The target is a phage head-tail joining protein from Arsenophonus, possibly just one domain of it. Its binding site spans an arginine-bearing helix, several strands and the neighboring loops.

Target sequence: MRLPNMARTIRRFSQPLTFITEVITTKDFKPDFAVTRKSIEGVISSLPDEAINKDSLDWSLEYFTVHVQPKYADLLGVYLEYKGKIFKSINRKDYSDYGYVRYVFEEVKDSEMVGRLTQ

The starting design is a helical minibinder of 85 residues: QSLKELAREIADELIEKGIKKVKKEAKDEEDLKELKAVKMVREKEEEFVKKLAKKAKKRGLSRDGVILAANNIFLQMLEEAPANQ

Backbone model:
Amino acid sequence: MRLPNMARTIRRFSQPLTFITEVITTKDFKPDFAVTRKSIEGVISSLPDEAINKDSLDWSLEYFTVHVQPKYADLLGVYLEYKGKIFKSINRKDYSDYGYVRYVFEEVKDSEMVGRLTQ
Amino acid sequence: QSLKELAREIADELIEKGIKKVKKEAKDEEDLKELKAVKMVREKEEEFVKKLAKKAKKRGLSRDGVILAANNIFLQMLEEAPANQ
Repeated sequence: MRLPNMARTIRRFSQPLTFITEVITTKDFKPDFAVTRKSIEGVISSLPDEAINKDSLDWSLEYFTVHVQPKYADLLGVYLEYKGKIFKSINRKDYSDYGYVRYVFEEVKDSEMVGRLTQ
Repeated sequence: QSLKELAREIADELIEKGIKKVKKEAKDEEDLKELKAVKMVREKEEEFVKKLAKKAKKRGLSRDGVILAANNIFLQMLEEAPANQ
């Protein structure tokens, strides 16, 4: 059975989402960073309960799944800003043969990290 | 408003938005397959509502949480639809 290509569906139901990339550099033997924000079209959805249990994730945190077009497959070290909160990518599956790349995002509660990424 | 009524409201909105959007934008045979897939999800709306309401009750979801759960279920049902095969 041939699996469907979902690229048209993902494109059709996508919304603009704010992705954050952090590049860590070194300055005078101390880490430094640069933050880049991009608007990337994607479908954001809940992570199924089965996945939280199977991967022993933290039930006290929020998780989202984001499906993006394959042209966005090369995003590394990616964070998502959504409804005033920061989420970090903890899983990336490249399903380009089926028309999408899937990210799993986990809520970041570390206030120092959140402050750095939202400057 | 009960959780089942909320789930039906959100599922109806997503399905009808999907049908309207695909009809408006359809240009080729692959778009027609997508339209058939969304219509098959509509035929199974009671299954969609049941899954969504169960998830909303189990997790104590807000309205926004129910919307995100609906997106998950909707994409899954579209991917599994025979019309997309």

All structures and outcomes here come from computation, and none has been measured. Each mutant is made from and compared with the baseline, the best design up to that point.

Q: What does D64W do in the binder's third helix?

A: Predicted binding is greatly reduced. D64 forms a salt bridge with target K83, which a bulky, neutral tryptophan cannot replace. The mutant cannot be placed reliably on the target, so lost charge and crowding are both possible causes.

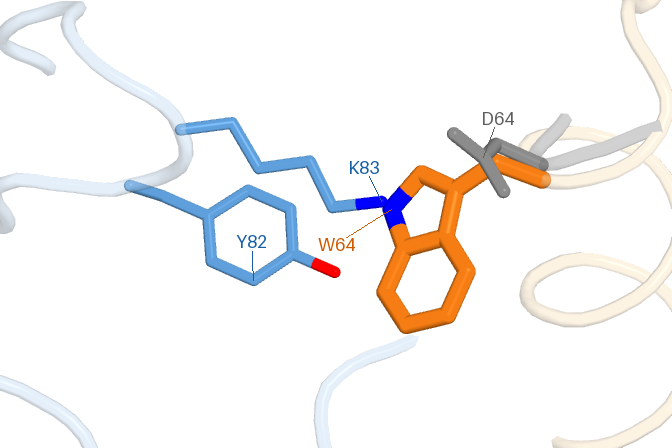
D64W is overlaid on the baseline pose near target Y82 and K83, with the old side chain gray, the new one orange and target residues blue. In every panel, a dashed line is a polar contact in that particular model; the text follows the consensus of the predictions, so the two can differ.

Q: How does E34W fare in the second helix?

A: It is predicted to bind worse. Binder E34 lies against target T9 and R12, hydrogen bonding to the first and pairing with the charge of the second. Tryptophan probably cannot fill this polar role, though its placement is uncertain.

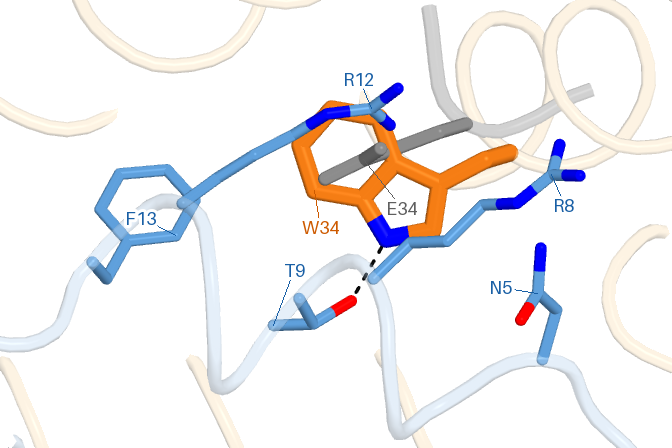
E34W is shown with target N5, R8, T9, R12 and F13.

Q: What about E34M at the same position?

A: Predicted affinity falls, again without a dependable binding geometry. Methionine is flexible and closer to glutamate in size, so the two results suggest that the missing carboxylate matters more than bulk.

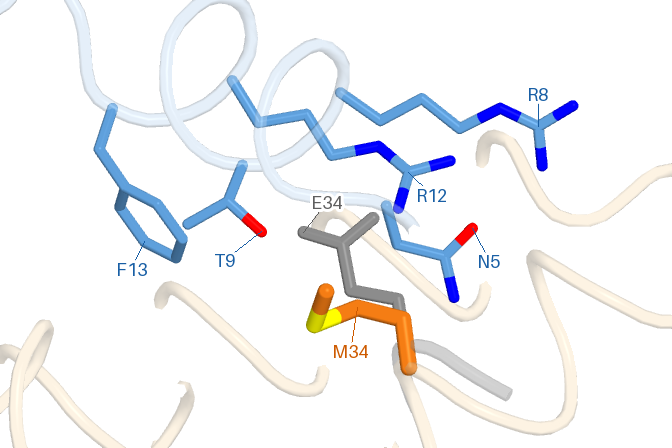
E34M appears beside target N5, R8, T9, R12 and F13.

Q: What happens one turn earlier with D31Y?

A: The mutation is computed to be strongly unfavorable. Binder D31 makes salt bridges with target R8 and R12, and tyrosine replaces its charge with a large ring. The modelled complex is too uncertain to show new contacts.

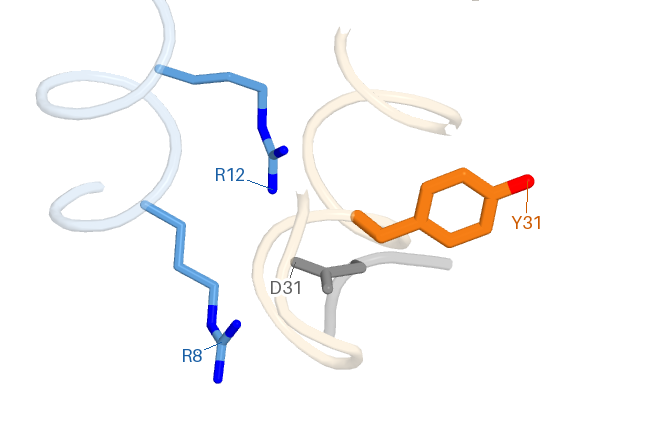
D31Y is overlaid on the baseline pose beside target R8 and R12.

Q: And with D31G?

A: Predicted binding is essentially unchanged, and the baseline stays. Glycine gives up the salt bridges and only grazes target R8, while distant contacts with target S46, D49 and W59 also lapse. The charge thus seems dispensable, which points to bulk as tyrosine's problem.

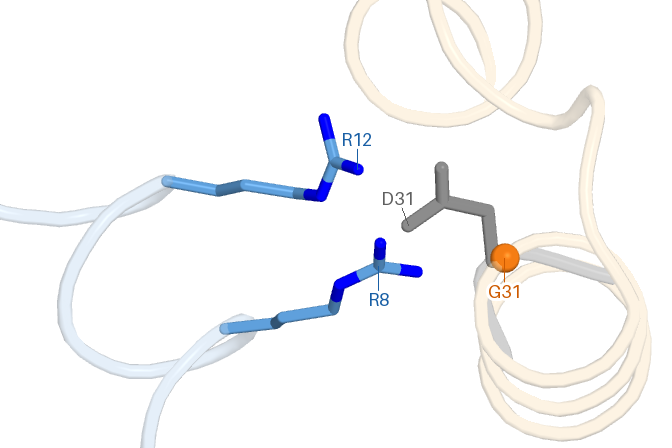
D31G is shown with target R8 and R12.

Q: What is the effect of E34A/N84S?

A: Predicted affinity falls sharply. Alanine removes the carboxylate that engages target T9 and R12, and serine shortens a residue near the binder's C-terminus that rests on target P4. No reliable pose emerges. The earlier E34 mutants make alanine a suspect, but neither mutation is tested alone.

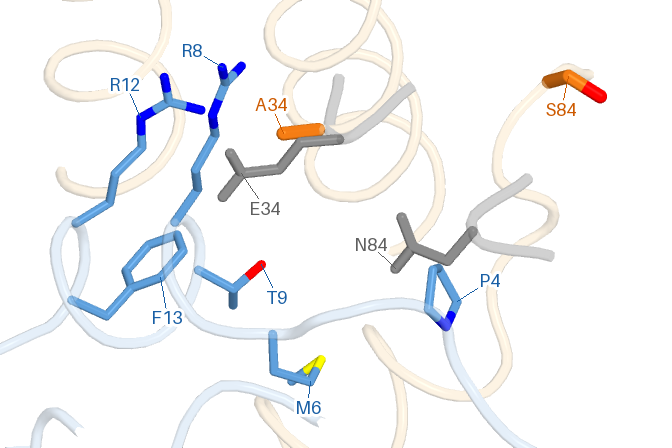
E34A/N84S is shown with target P4, M6, R8, T9, R12 and F13.

Q: How does K55R/L68F compare with the baseline?

A: It is predicted to bind far worse. Binder K55, in the second helix, only skims target residues 46 to 49. Binder L68, in the third, nestles among target I44, S45, S46, F64 and Y82, with a backbone hydrogen bond to S46. Phenylalanine might disrupt that fit, but the uncertain structure cannot separate the mutations.

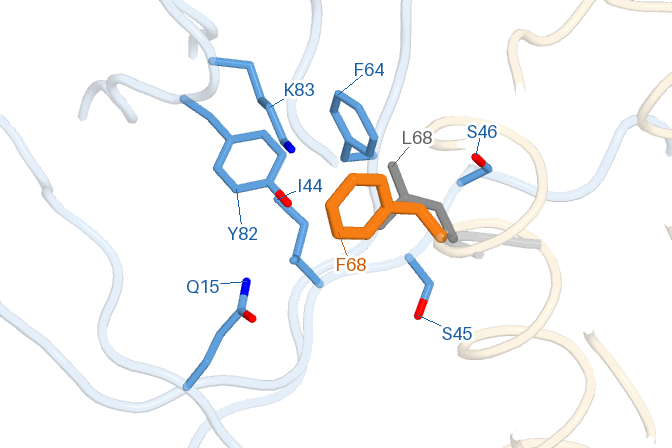
L68F is shown among target Q15, I44, S45, S46, F64, Y82 and K83.

Q: What does L68S/L75K do to the third helix?

A: Predicted binding is greatly reduced, with no trustworthy pose. Both leucines cover largely nonpolar surface, binder L75 lying against target I10, V43 and H67. A small polar serine and a charged lysine are plausibly poor substitutes, though their separate effects are unknown.

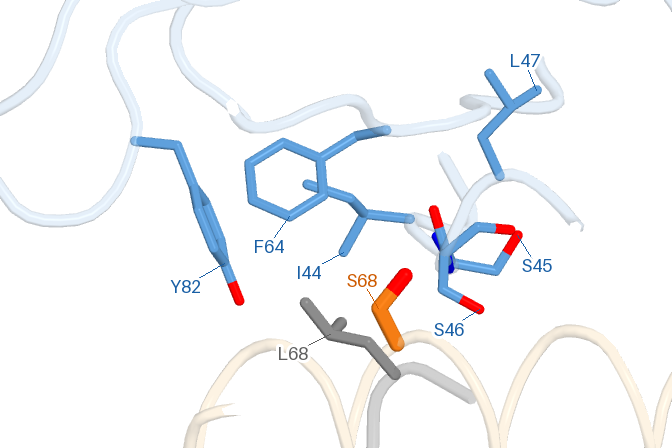
L68S is overlaid on the baseline pose near target I44, S45, S46, L47, F64 and Y82.

Q: What comes of N71Q/N72D, between those leucines?

A: Predicted affinity rises substantially, and this mutant becomes the baseline. Q71 still rests on target S45, although this model lacks the old hydrogen bond to the target I44 backbone. D72 stays against target P48. Elsewhere, binder E79 gains a hydrogen bond to target Y100, while binder K58 and R59 lose contact with target D49 and W59, respectively. These shifts do not clearly explain the gain, and neither mutation can take sole credit.

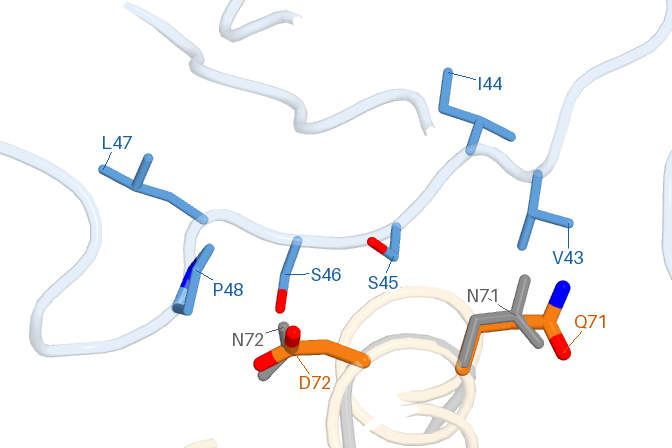
N71Q/N72D is shown along target V43, I44, S45, S46, L47 and P48.

Q: How does L68T fare?

A: It is computed to be unfavorable. Threonine keeps the backbone hydrogen bond to target S46 and still meets S45 and F64, but no longer packs against I44 or S46. The bond from binder E79 to target Y100 also disappears. A shorter, more polar side chain seems to fill this patch less well.

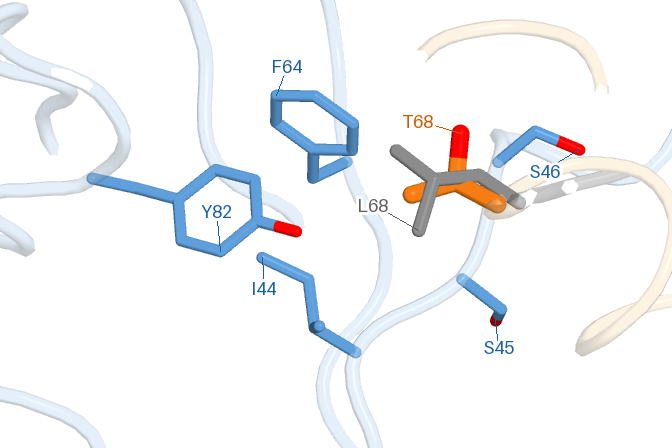
L68T is shown with target I44, S45, S46, F64 and Y82.

Q: What does K55R do by itself?

A: Predicted binding is improved, and the mutation joins the baseline. Where lysine hardly reaches the target, arginine hydrogen bonds to target S46 and the L47 backbone and forms a salt bridge with D49. Its broad guanidinium group suits such a cluster of oxygens. This implicates L68F in the earlier K55R/L68F result, although the baseline has since changed.

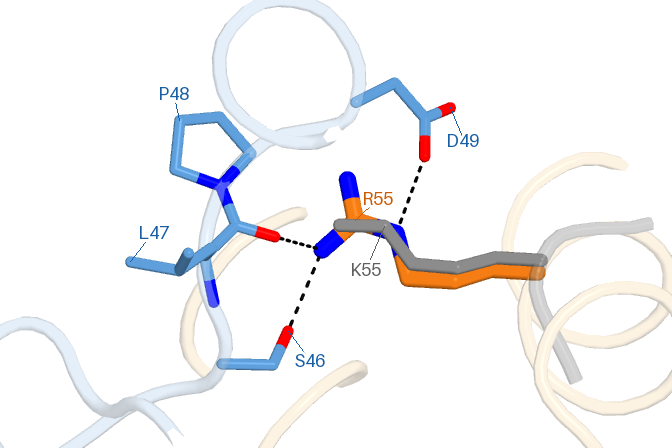
K55R is shown beside target S46, L47, P48 and D49.

Q: What about P82L, near the end of the third helix?

A: This mutant is predicted to bind better and is carried forward. Proline has no consistent target contact, whereas leucine settles against target P4. Binder A83 replaces N84 against that same residue, and binder L78 reaches target F13. Added nonpolar contact may help, as may removing a proline from a helix.

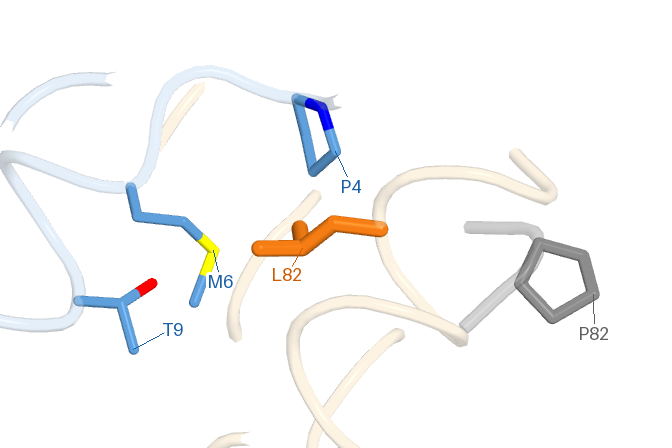
P82L is shown near target P4, M6 and T9, with the old binder overlaid on the new pose.

Q: What is the effect of D72F?

A: Predicted affinity falls steeply. Phenylalanine touches target P48 just as aspartate does, but binder R59 loses its hydrogen bond to the target L47 backbone and its contact with I52, leaning on target D49 instead. The ring, or the loss of negative charge, may unsettle this neighboring network.

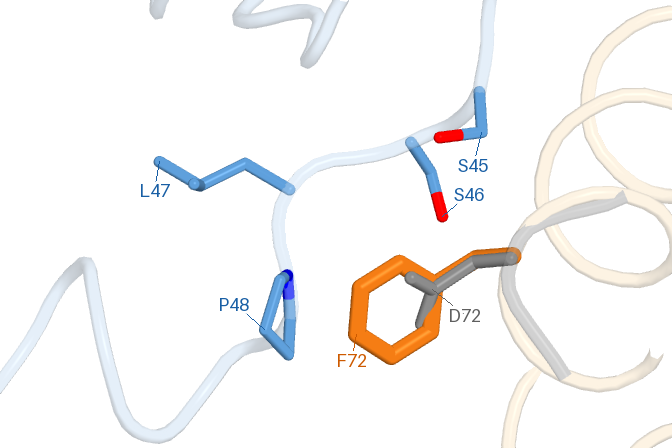
D72F is shown with target S45, S46, L47 and P48.

Q: How does G18F fare in the first helix?

A: Predicted binding is about the same, so the baseline keeps glycine. G18 scarcely meets target F13, while phenylalanine lies against target T9, R12 and F13. Nearby contacts reshuffle: binder L14 and L75 reach target F13, but L78 leaves it and L75 leaves target V43. The gains and losses may cancel.

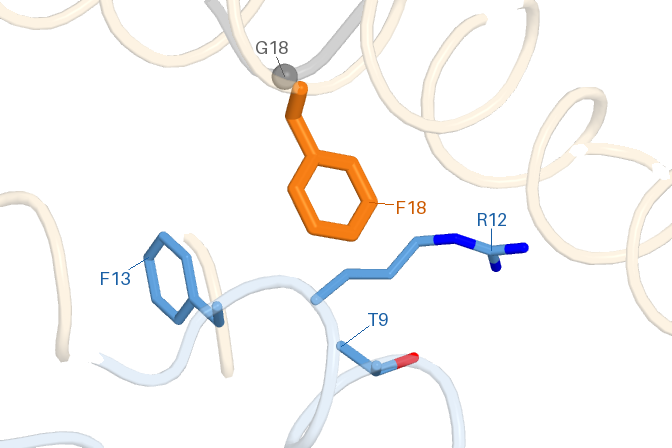
G18F is shown beside target T9, R12 and F13.

Q: What happens with D31K?

A: It is predicted to bind much worse. The salt bridges to target R8 and R12 give way to a positive charge close to R8, and binder E34 loses a hydrogen bond to target T9. Since glycine is tolerated here and tyrosine is not, repulsion and added size are likelier causes than the missing aspartate.

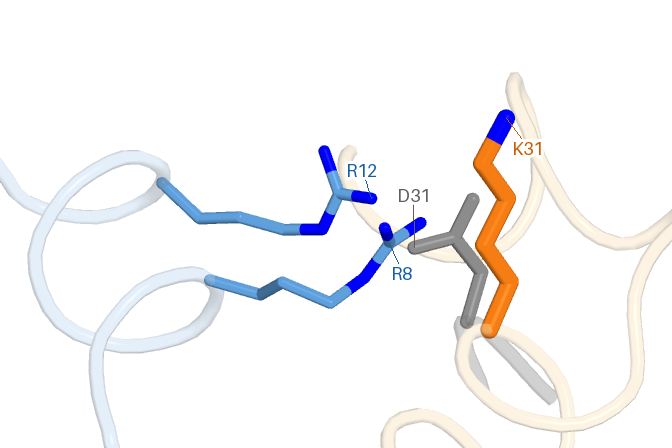
D31K is shown with target R8 and R12.

Q: How does D28Y/R55F compare?

A: The pair is computed to be highly unfavorable. In the binder's first loop, Y28 trades a salt bridge with target R8 for a glancing touch. F55 rests on target S46 and P48 but cannot supply arginine's hydrogen bonds or its salt bridge to target D49, which binder K58 takes up. Either mutation, or both, could be responsible.

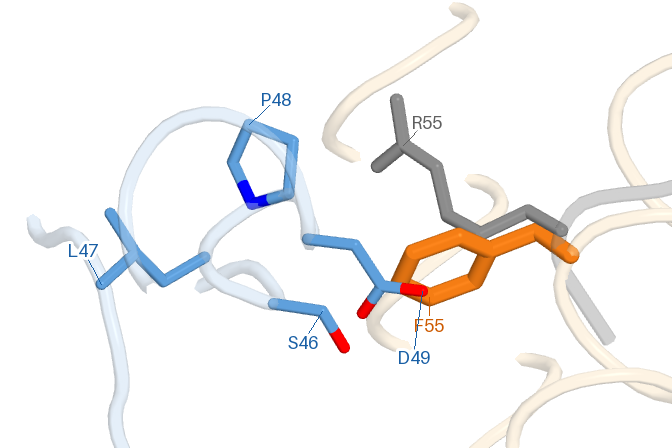
R55F is shown beside target S46, L47, P48 and D49.

Q: What does K21E do in the first helix?

A: Predicted affinity holds roughly steady, and the mutation is not kept. Lysine lies along target R12, which glutamate only brushes, and binder E25 gains a salt bridge with target R11. Position 21 seems to tolerate either charge.

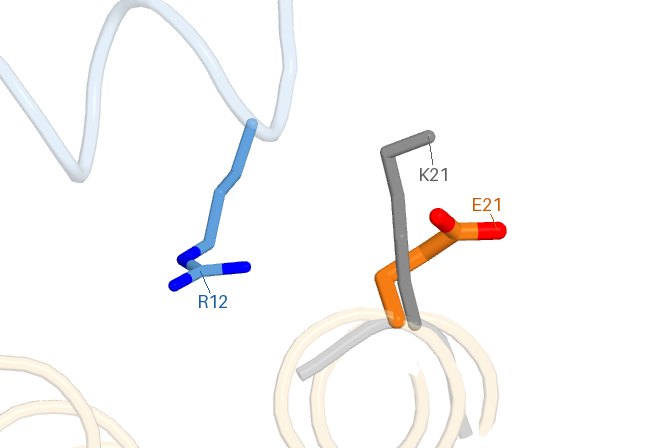
K21E is shown next to target R12.

Q: What is the effect of V66I/D72K in the third helix?

A: Predicted binding is reduced. Neither residue at binder position 66 consistently touches the target, and K72 still meets target P48. However, binder R55 loses its salt bridge to target D49, and binder R59 shifts from target L47 and I52 toward D49 and W59. Lysine may repel these arginines, though an effect of V66I cannot be excluded.

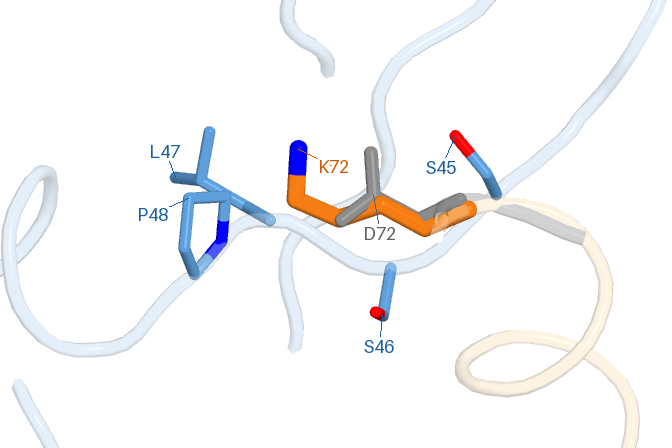
D72K is shown with target S45, S46, L47 and P48.

The best design overall carries K55R/N71Q/N72D/P82L. It is predicted to bind far better than the starting design, with a confidently modelled interface.

Final sequence: QSLKELAREIADELIEKGIKKVKKEAKDEEDLKELKAVKMVREKEEEFVKKLAKRAKKRGLSRDGVILAAQDIFLQMLEEALANQ

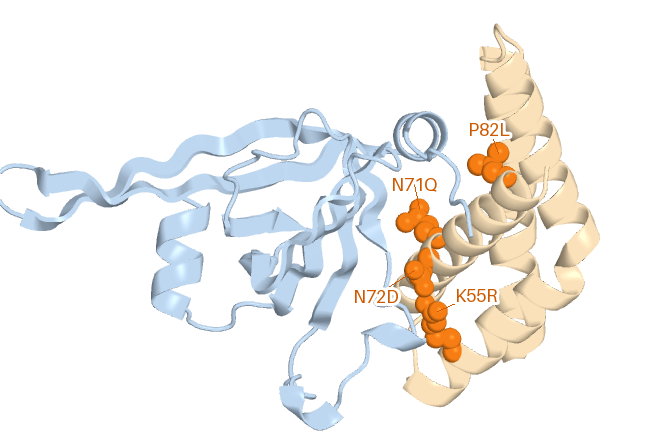
The final complex shows the target in pale blue and the binder in pale orange, with the K55R/N71Q/N72D/P82L side chains as orange spheres.

The predictions favor a binder whose third helix presents nonpolar side chains: L68 against target I44 and F64, L75 against target I10, V43 and H67, and L82 against target P4. Between these they favor Q71 and D72 as a pair, with Q71 bonding to the target I44 backbone in the final model. Around this core they favor complementary charges: glutamate at binder 34 for target T9 and R12, arginine at binder 55 for target S46, L47 and D49, and aspartate at binder 64 for target K83.

On the binder, the predictions argue against replacing L68 or E34, and against tryptophan at 64 or aromatic or positive side chains at 31 and 72, though the evidence on K72 comes from a double mutant. Positions 18 and 21 appear more forgiving, and extra contact alone does not ensure better predicted binding.